# Designing a nanobody against the E142 surface of L-idonate 5-dehydrogenase

## The site around E142

E142 is the most distinctive residue of this site: an acidic side chain on a helix, with greasy neighbours such as L116, L123, V135 and I138. A binder here must cover oily surface while accommodating a negative charge. The target is L-idonate 5-dehydrogenase from Micrococcaceae, and the sequence shown may be only one domain of it.

Target sequence: MERRSLNRPVLEKYLREHALASQMCLRYLGAVCHQWRNTDLGPELAKMYEQVRDDHNDLRAIMGRLGFEEISGCRVRIGNKCLSDRFSTIKMGIPPTMAGTQMQLDAVCGLLSSKLAMWNTLLSLVTSEERLNPVELISLAERGQWQIDRVHSLSSQMRPEQFTYTRR

The binder is a nanobody, numbered sequentially along its chain.

Starting binder sequence: EVQLVESGGGLVQAGGSLRLSCVASGITRLGAGAAWYRQPPGNERDWVATIFGGLKVYADSVKGRFTVSRDNAKNTLYLQMNSLEPEDTATYYCWDARREIWGQGTLVTVSS

A model of the two together, with the target as the first chain:
């Protein structure tokens, strides 16, 4: 039986990129939560935000257990110079809080789908890295799928309020 | 209240095969993610296999001998165990990720 070894530099870069994407997801979802806080959907949106925030914290905890946790704000080092988060800043056009609600929900859906792919990647590595916990990872993946389904449902409920109006 | 029920355990000779089943009570749908664990007599539960959608991952000790699968039409999780060894003797538990619940377990005894 041949056992494969983990390519740690590739995995570290992959997870750091996903951690950044996870923060962007929270910014988009946070904007939706704020804009719709005084509606019947407000409590569900707030609960969704809390769950996604918990997933972000779980990702950081997993990265810490793998030895990838940052001690400073520097994500990538090249020589003596540290590449900051400016790649994510450069890619940002309109701040998440200024985008319309449906664009924010579309972004959230895409970012949640990317997160699910990340959980599946980690699941496939549990035999190569004992610091990865299978029960923890399938819980995160299942919760991620539920979040995608809920965003689709919320989006369907919120589209009429965004794009139509009642005459009279 | 949702309960998971395992079945298909029993006594089998080394080299034999068994298929375990896990169903949820009532009309509750199992999640996309599930796992099989086993608890050998006097020991802690050990991970055996994980399934999430089409992704299947196995512990090294069972890889190539065990196959996890799901029949969505029957809402049933399976563990096919081939080439059984005495070291596979344990109570086998299923776990559902959606509800985060364990089944009651089914005993598998592999005689030498």
């Amino acid at each position: 039986m041949e056992r494969r070894s983990l390519n740690r530099p590739v995995l570290e870069k992959y997870l750091r990129e996903h951690a950044l994407a996870s923060q962007m997801c929270l910014r988009y979802l946070g904007a939706v939560c704020h804009q719709w806080r005084n509606t019947d959907l407000g409590p569900e949106l707030a609960k969704m935000y809390e769950q996604v925030r918990d997933d972000h914290n779980d990702l950081r905890a997993i990265m810490g257990r793998l030895g990838f946790e940052e001690i400073s704000g520097c994500r990538v080092r090249i020589g003596n110079k540290c590449l900051s988060d400016r790649f994510s800043t450069i890619k940002m056009g309109i701040p998440p809080t200024m985008a319309g609600t449906q664009m924010q929900l579309d972004a959230v859906c895409g970012l949640l789908s990317s997160k699910l792919a990340m959980w599946n990647t980690l699941l496939s590595l549990v035999t190569s890295e004992e610091r990865l916990n299978p029960v923890e990872l399938i819980s995160l993946a299942e919760r991620g799928q539920w979040q995608i389904d809920r965003v689709h449902s919320l989006s369907s409920q919120m589209r009429p309020e965004q794009f139509t109006y009642t005459r009279r | 209240e949702v309960q998971l029920v395992e079945s298909g355990g029993g006594l089998v000779q080394a080299g034999g095969s068994l298929r375990l089943s896990c169903v949820a009570s009532g009309i509750t749908r199992l999640g996309a993610g599930a796992a099989w664990y086993r608890q050998p007599p006097g020991n802690e539960r050990d991970w055996v296999a994980t399934i999430f959608g089409g992704l299947k991952v196995y512990a090294d000790s069972v890889k190539g001998r065990f196959t996890v699968s799901r029949d969505n039409a029957k809402n049933t999780l399976y563990l096919q165990m081939n080439s059984l060894e005495p070291e596979d003797t344990a109570t086998y538990y299923c776990w559902d990720a959606r509800r985060e619940i364990w089944g009651q377990g089914t005993l598998v005894t592999v005689s030498s």

Every structure and every binding outcome below was computed, not measured.

In the starting model, the backbones of the binder's A32 and G33, in CDR1, hydrogen-bonded to the target's E142. In CDR2, F52 covered L116, N120, A141 and E142, while L55 sat against N120 and L123. In CDR3, W95 met V135 and I138, A97 met I138 and E142, and R98 lay against E142. Framework residues Y37 and W47 added contacts with V126, T127, P134 and V135. This was the first lead.

## CDR2 and CDR1 against the helices

The first design carried one substitution, Y58I, at the edge of CDR2. Y58 only grazed the target's T127. The change was predicted to improve binding, and I58 became part of the current lead. Isoleucine touched T127 just as lightly as tyrosine had, so the contacts do not explain the gain.

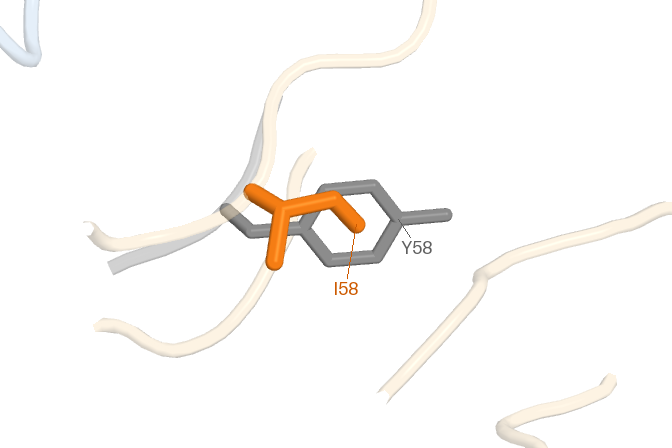
Close-up of Y58I, old side chain gray and new one orange; target residues are blue in these close-ups, but none lies near enough to be drawn here. In every panel, a dashed line is a polar contact in that particular model; the description keeps to bonds found in a majority of the models.

The next design combined G33I, F52L and L55F. G33 gave its backbone hydrogen bond to E142, F52 covered L116, N120, A141 and E142, and L55 packed against N120 and L123. Together, the substitutions were predicted to impair binding severely, and the lead stayed put. The model could not place this variant with confidence, so there are no new contacts to read. One possible reason is that isoleucine needs room at 33, where glycine has no side chain.

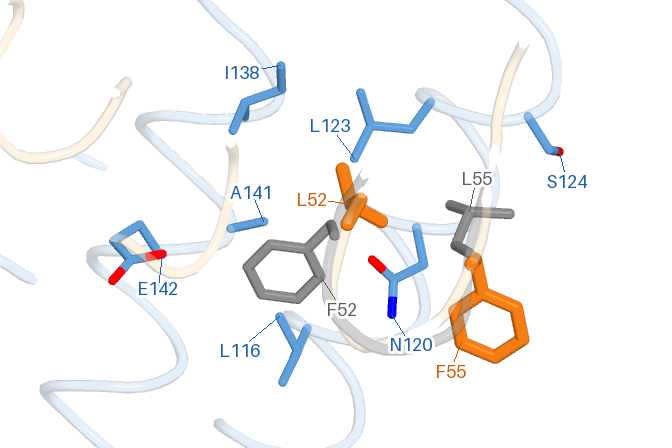
F52L and L55F laid onto the earlier design's pose, near the target's L116, N120, L123 and E142.

A32R, A34L and A97H came next. A32 offered a backbone hydrogen bond to E142, A34 brushed I138, and A97 packed against I138 and E142. Binding was predicted to be severely impaired, so none of the three was kept. No reliable placement emerged. Arginine's positive charge might have been expected to suit E142, so crowding from three larger side chains is a more likely inference.

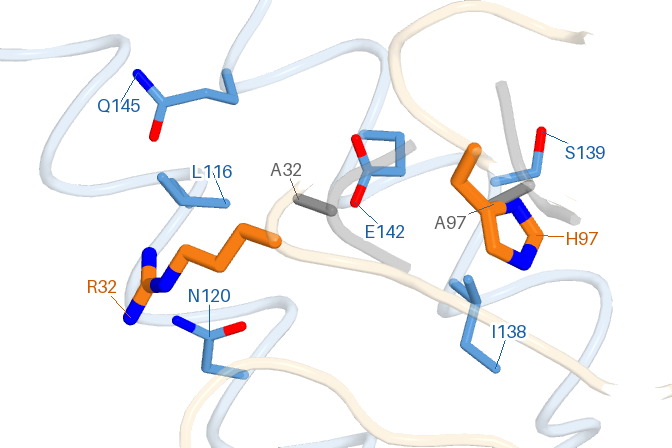
A32R and A97H near the target's I138, S139, E142 and Q145.

Another design paired G33E with A34W, replacing the glycine bonded through its backbone to E142 and the alanine that lightly touched I138. This pair, too, was predicted to impair binding by a wide margin, and the current lead remained. The pose was uncertain. Both new side chains are much bulkier than the old ones, which again suggests crowding, though the pair cannot be separated.

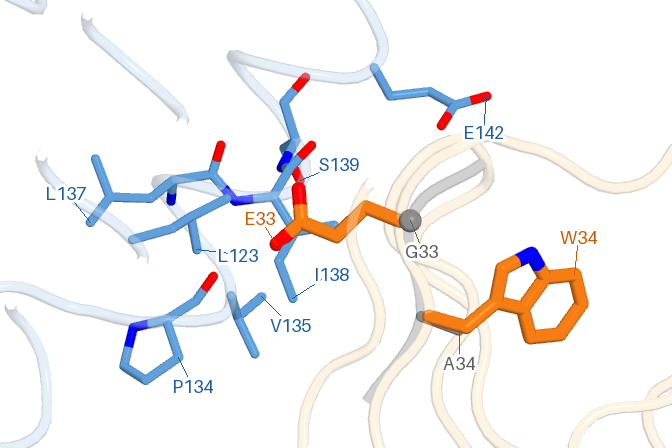
G33E and A34W laid onto the earlier design's pose, near the target's V135, I138 and E142.

## CDR3 and the CDR1 turn

Attention moved to CDR3 with V57S, W95Y and R98L. V57, in CDR2, skimmed L123, S124, V126 and T127; W95 packed against V135 and I138; R98 lay against E142. The prediction was a large loss of binding, and the lead was unchanged. No dependable contacts were modelled. Leucine at 98 removes a positive charge beside the acidic E142, a plausible contributor among three changes.

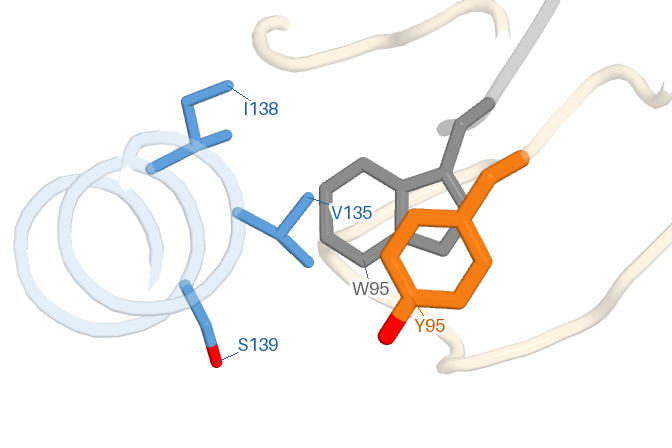
W95Y near the target's V135, I138 and S139.

G33D, I58V and E100W were then tried together. G33 held its backbone bond to E142, I58 touched T127 faintly, and E100 just reached S139. The model predicted that this combination would impair binding badly, so the lead kept all three original residues. Its placement was not trustworthy. Valine is only a slightly trimmed isoleucine, so suspicion falls more on the other two substitutions, but nothing here isolates them.

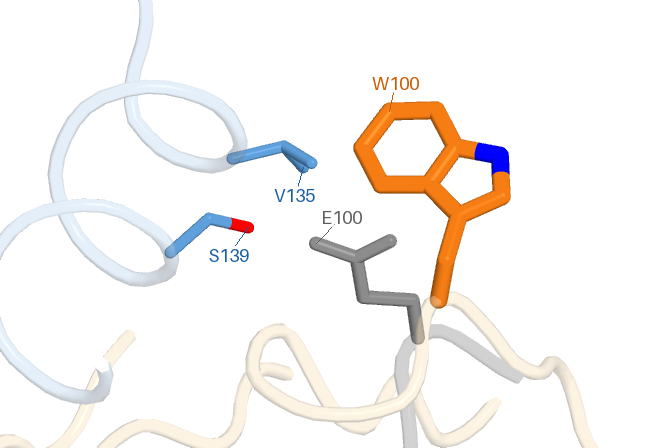
E100W laid onto the earlier design's pose, near the target's V135 and S139.

The following design joined G33N to A34G. Again the old residues were the glycine bonded through its backbone to E142 and the alanine grazing I138. Binding was predicted to be heavily impaired, and neither change was carried forward. The model gave no firm pose. Asparagine is uncharged, so repulsion from E142 is not needed to explain the trouble; the cost of any side chain at 33 is a simpler inference.

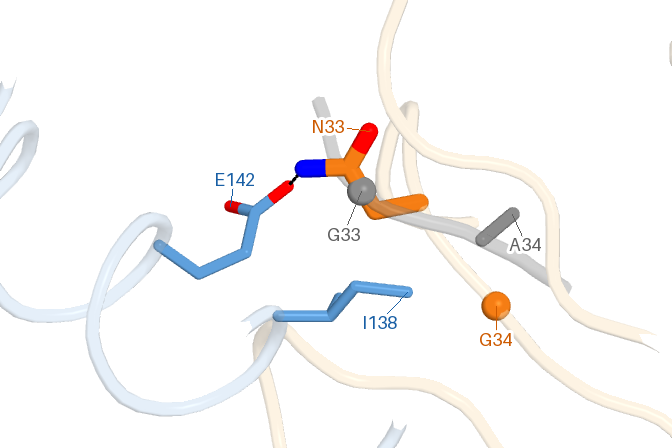
G33N and A34G near the target's I138 and E142.

A34L was next tested alone, at the position that lightly touched I138. By itself it was predicted to impair binding, clearly but far less than the combinations had, and alanine stayed. Leucine still only brushed I138, while the binder's T50 gained packing against L123. These contacts do not account for the loss.

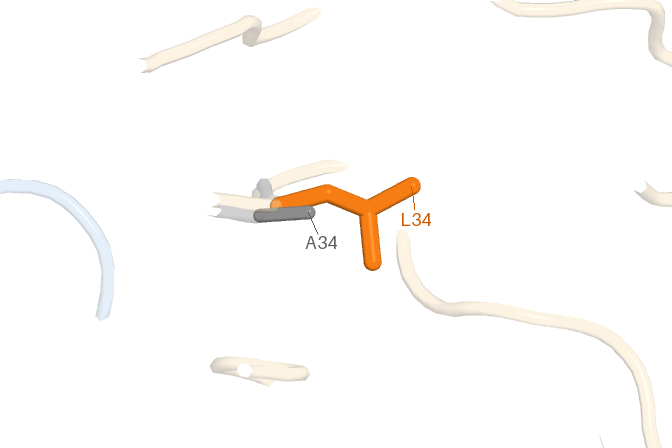
A34L, with no target residue close enough to be drawn.

A32L, G53L and R98K formed another design. A32 made its backbone bond to E142, G53 had no steady contact with the target, and R98 packed against E142. The trio was predicted to impair binding strongly, leaving the lead as it was. No confident arrangement was found. Lysine preserves arginine's positive charge, so it is the mildest of the three, but this design alone cannot assign blame.

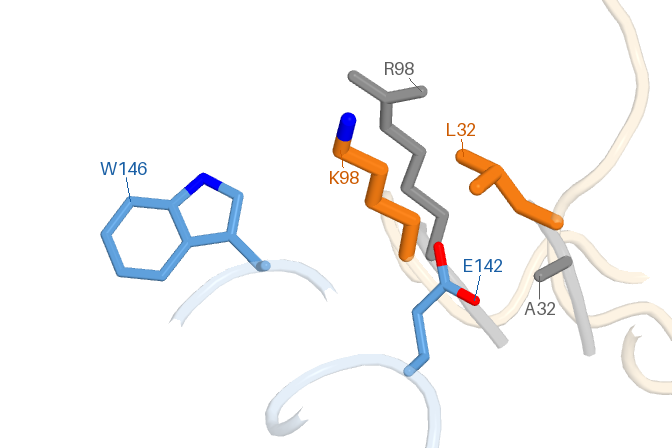
A32L and R98K near the target's E142 and W146.

R98K was then tried singly, replacing the arginine that lay against E142. Predicted binding was essentially unchanged, and arginine was retained in the lead. Lysine kept the contact with E142, which fits a preference for positive charge beside an acid. On its own, then, this substitution seemed harmless, which shifts suspicion for the previous design towards its partners.

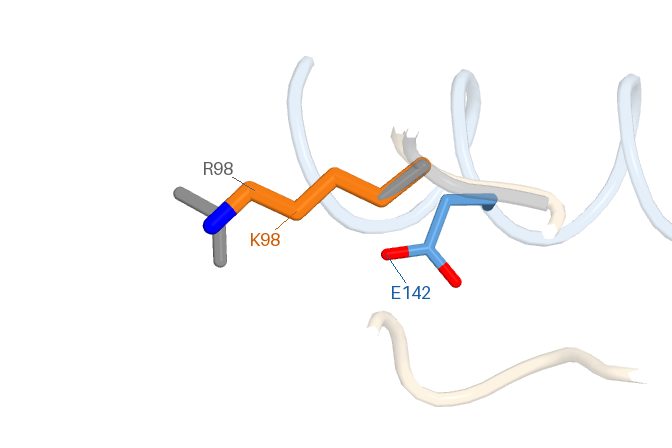
R98K near the target's E142.

## The greasy face of CDR2 and its neighbours

A design with F52A, L55F and I58R altered three CDR2 positions. F52 covered L116, N120, A141 and E142; L55 met N120 and L123; I58 touched T127 slightly. It was predicted to impair binding severely, and CDR2 stayed as before. The pose could not be trusted. Alanine gives up most of phenylalanine's greasy surface, a likely though unisolated cost.

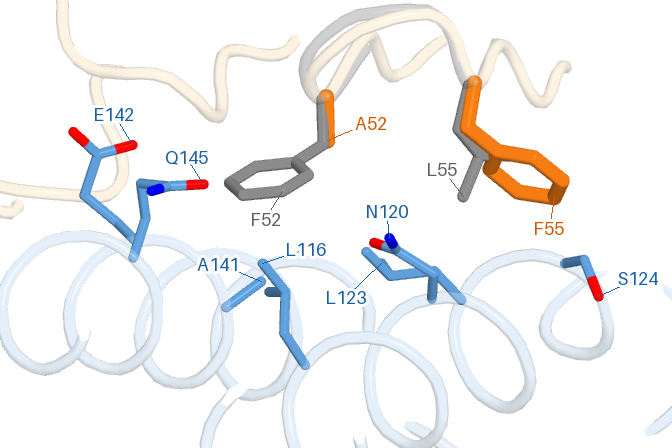
F52A and L55F laid onto the earlier design's pose, near the target's L116, N120, L123 and E142.

G33R, I58S and R98K followed. These replaced the backbone partner of E142, the light contact with T127 and the positive charge beside E142. A large impairment was predicted, and the lead did not change. Again, there was no clear pose. Arginine carries the charge opposite to that of E142, yet the design still fared poorly, so a shortage of room at 33 remains the more consistent inference.

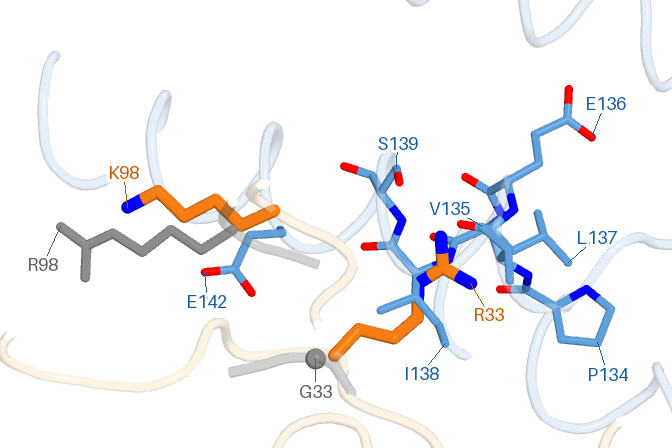
G33R and R98K laid onto the earlier design's pose, near the target's V135, I138, S139 and E142.

Next came G33I with F52Y, affecting the backbone bond to E142 and the ring covering L116, N120, A141 and E142. The pair was predicted to impair binding greatly, so both original residues stayed. The model had no settled placement to offer. Tyrosine adds only a hydroxyl to phenylalanine, so G33I is the stronger suspect, without being proven.

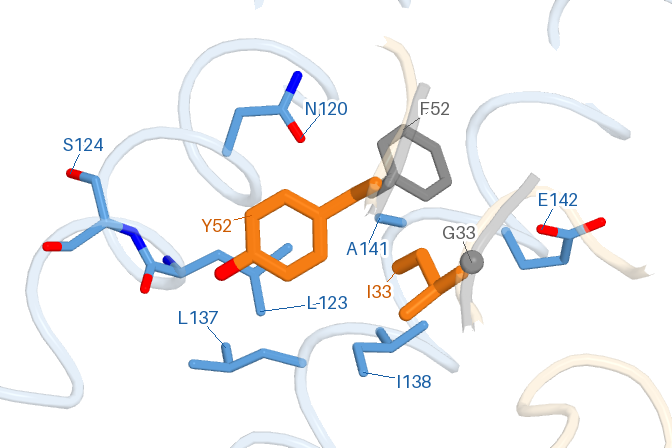
G33I and F52Y laid onto the earlier design's pose, near the target's N120, L123, I138 and E142.

L55R was paired with R98K. L55 had packed against N120 and L123, and R98 against E142. Predicted binding fell sharply, and neither substitution was adopted. The variant's position was unclear. Because R98K had been neutral alone, L55R is the likelier cause: it places a charge where a greasy side chain had met L123.

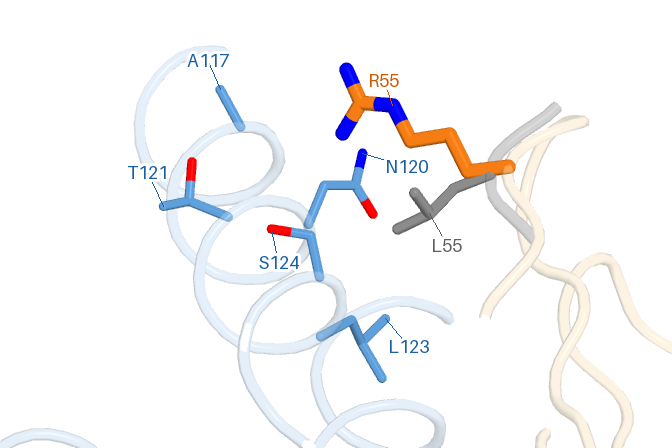
L55R laid onto the earlier design's pose, near the target's N120, L123 and S124.

G31Y and L55S were introduced together, replacing a glycine that grazed E142 and the leucine against N120 and L123. This design was also predicted to impair binding severely, and the lead stood. No firm contacts could be assigned. Serine is smaller and more polar than leucine, so it probably covers L123 less well, but tyrosine at 31 may share the blame.

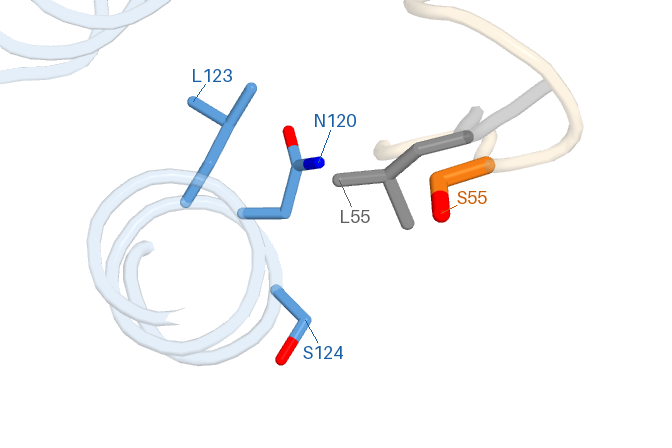
L55S near the target's N120, L123 and S124.

## Around E142, R143 and L123

A32L returned, this time with G54E. A32 supplied a backbone bond to E142, while G54 had no steady target contact. The pair was predicted to improve binding, and both substitutions entered the current lead. L32 kept the backbone bond and also packed against Q145; E54 still touched nothing steadily. Leucine's added surface may have helped, but G54E was never tested apart from it.

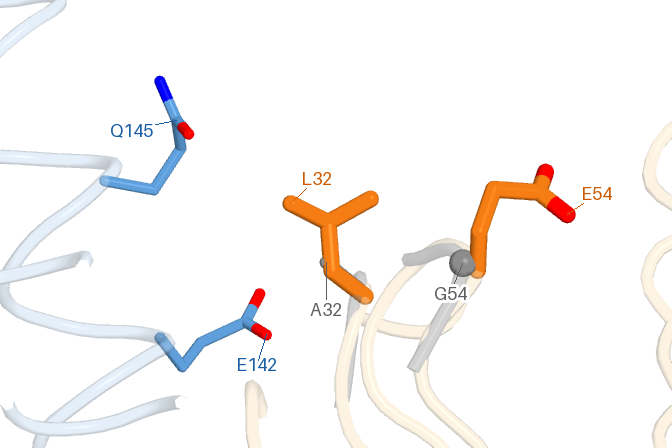
A32L and G54E near the target's E142 and Q145.

On this lead, R98K, R99F and E100K were combined. R98 now touched E142 only lightly, R99 had no steady contact, and E100 hydrogen-bonded to S139. The design was predicted to improve binding, so all three were carried forward. K98 packed more fully against E142, which may have helped. F99 found no steady contact, and K100 lost the bond to S139 and sat near the like-charged R143, so the contacts explain the gain only in part.

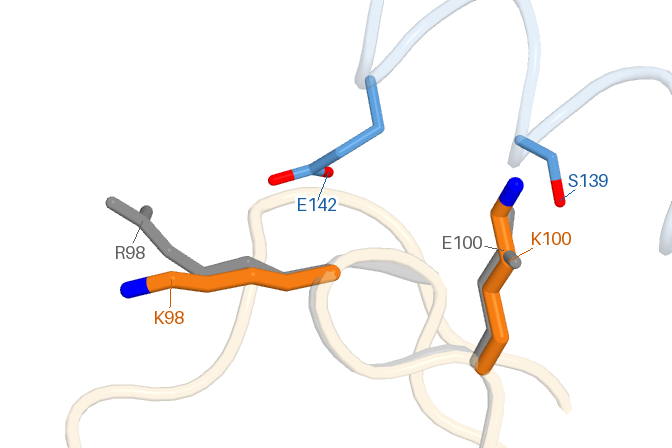
R98K and E100K near the target's S139 and E142.

L55W was tested alone, replacing the leucine against N120 and L123. It was predicted to impair binding, a plain loss, and leucine stayed. W55 still packed against N120 but no longer against L123. Losing that greasy contact is a reasonable explanation: a larger side chain did not mean better coverage.

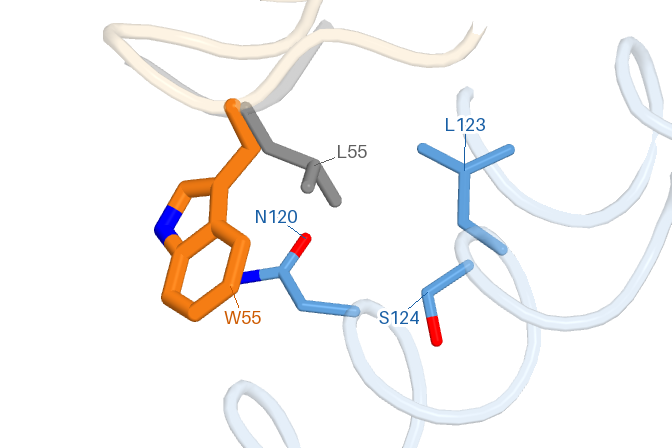
L55W near the target's N120, L123 and S124.

The overall best was therefore the lead carrying Y58I, A32L, G54E, R98K, R99F and E100K. Its binding was predicted to be far better than that of the starting design, with a confidently modelled interface.

Best binder sequence: EVQLVESGGGLVQAGGSLRLSCVASGITRLGLGAAWYRQPPGNERDWVATIFGELKVIADSVKGRFTVSRDNAKNTLYLQMNSLEPEDTATYYCWDAKFKIWGQGTLVTVSS

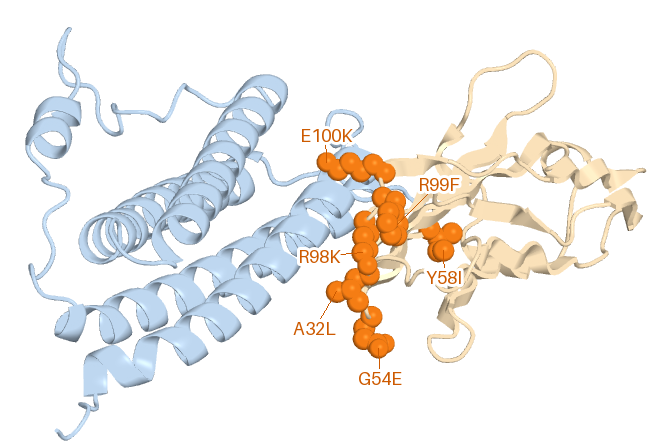
The whole complex, target pale blue and binder pale orange, with the side chains that differ from the start as orange spheres.

## What this target wants from a binder

The predictions favor a greasy CDR2 face. Leucine at 55 suits N120 and L123; tryptophan alone did worse, and phenylalanine, arginine and serine appeared only in failing combinations. Phenylalanine at 52 is also worth keeping, though its replacements were never tested alone. Isoleucine at 58 beat tyrosine for reasons the contacts do not show.

Near E142, the predictions favor glycine at 33: every design with a side chain there fared badly, always alongside other changes. Alanine is the safer choice at 34. Leucine at 32 looks useful, but its benefit came with G54E, and an earlier combination containing it failed. At 98, a positive charge is favored, with arginine and lysine equivalent when compared directly.

W95 and A97 hold greasy contacts in CDR3, and their replacements appeared only in failing groups. Lysine at 100 belongs to the best design despite its proximity to R143, so its own value remains open. Above all, avoid filling the space at 33, placing charge at 55, or assuming that a bigger side chain will cover more of the target.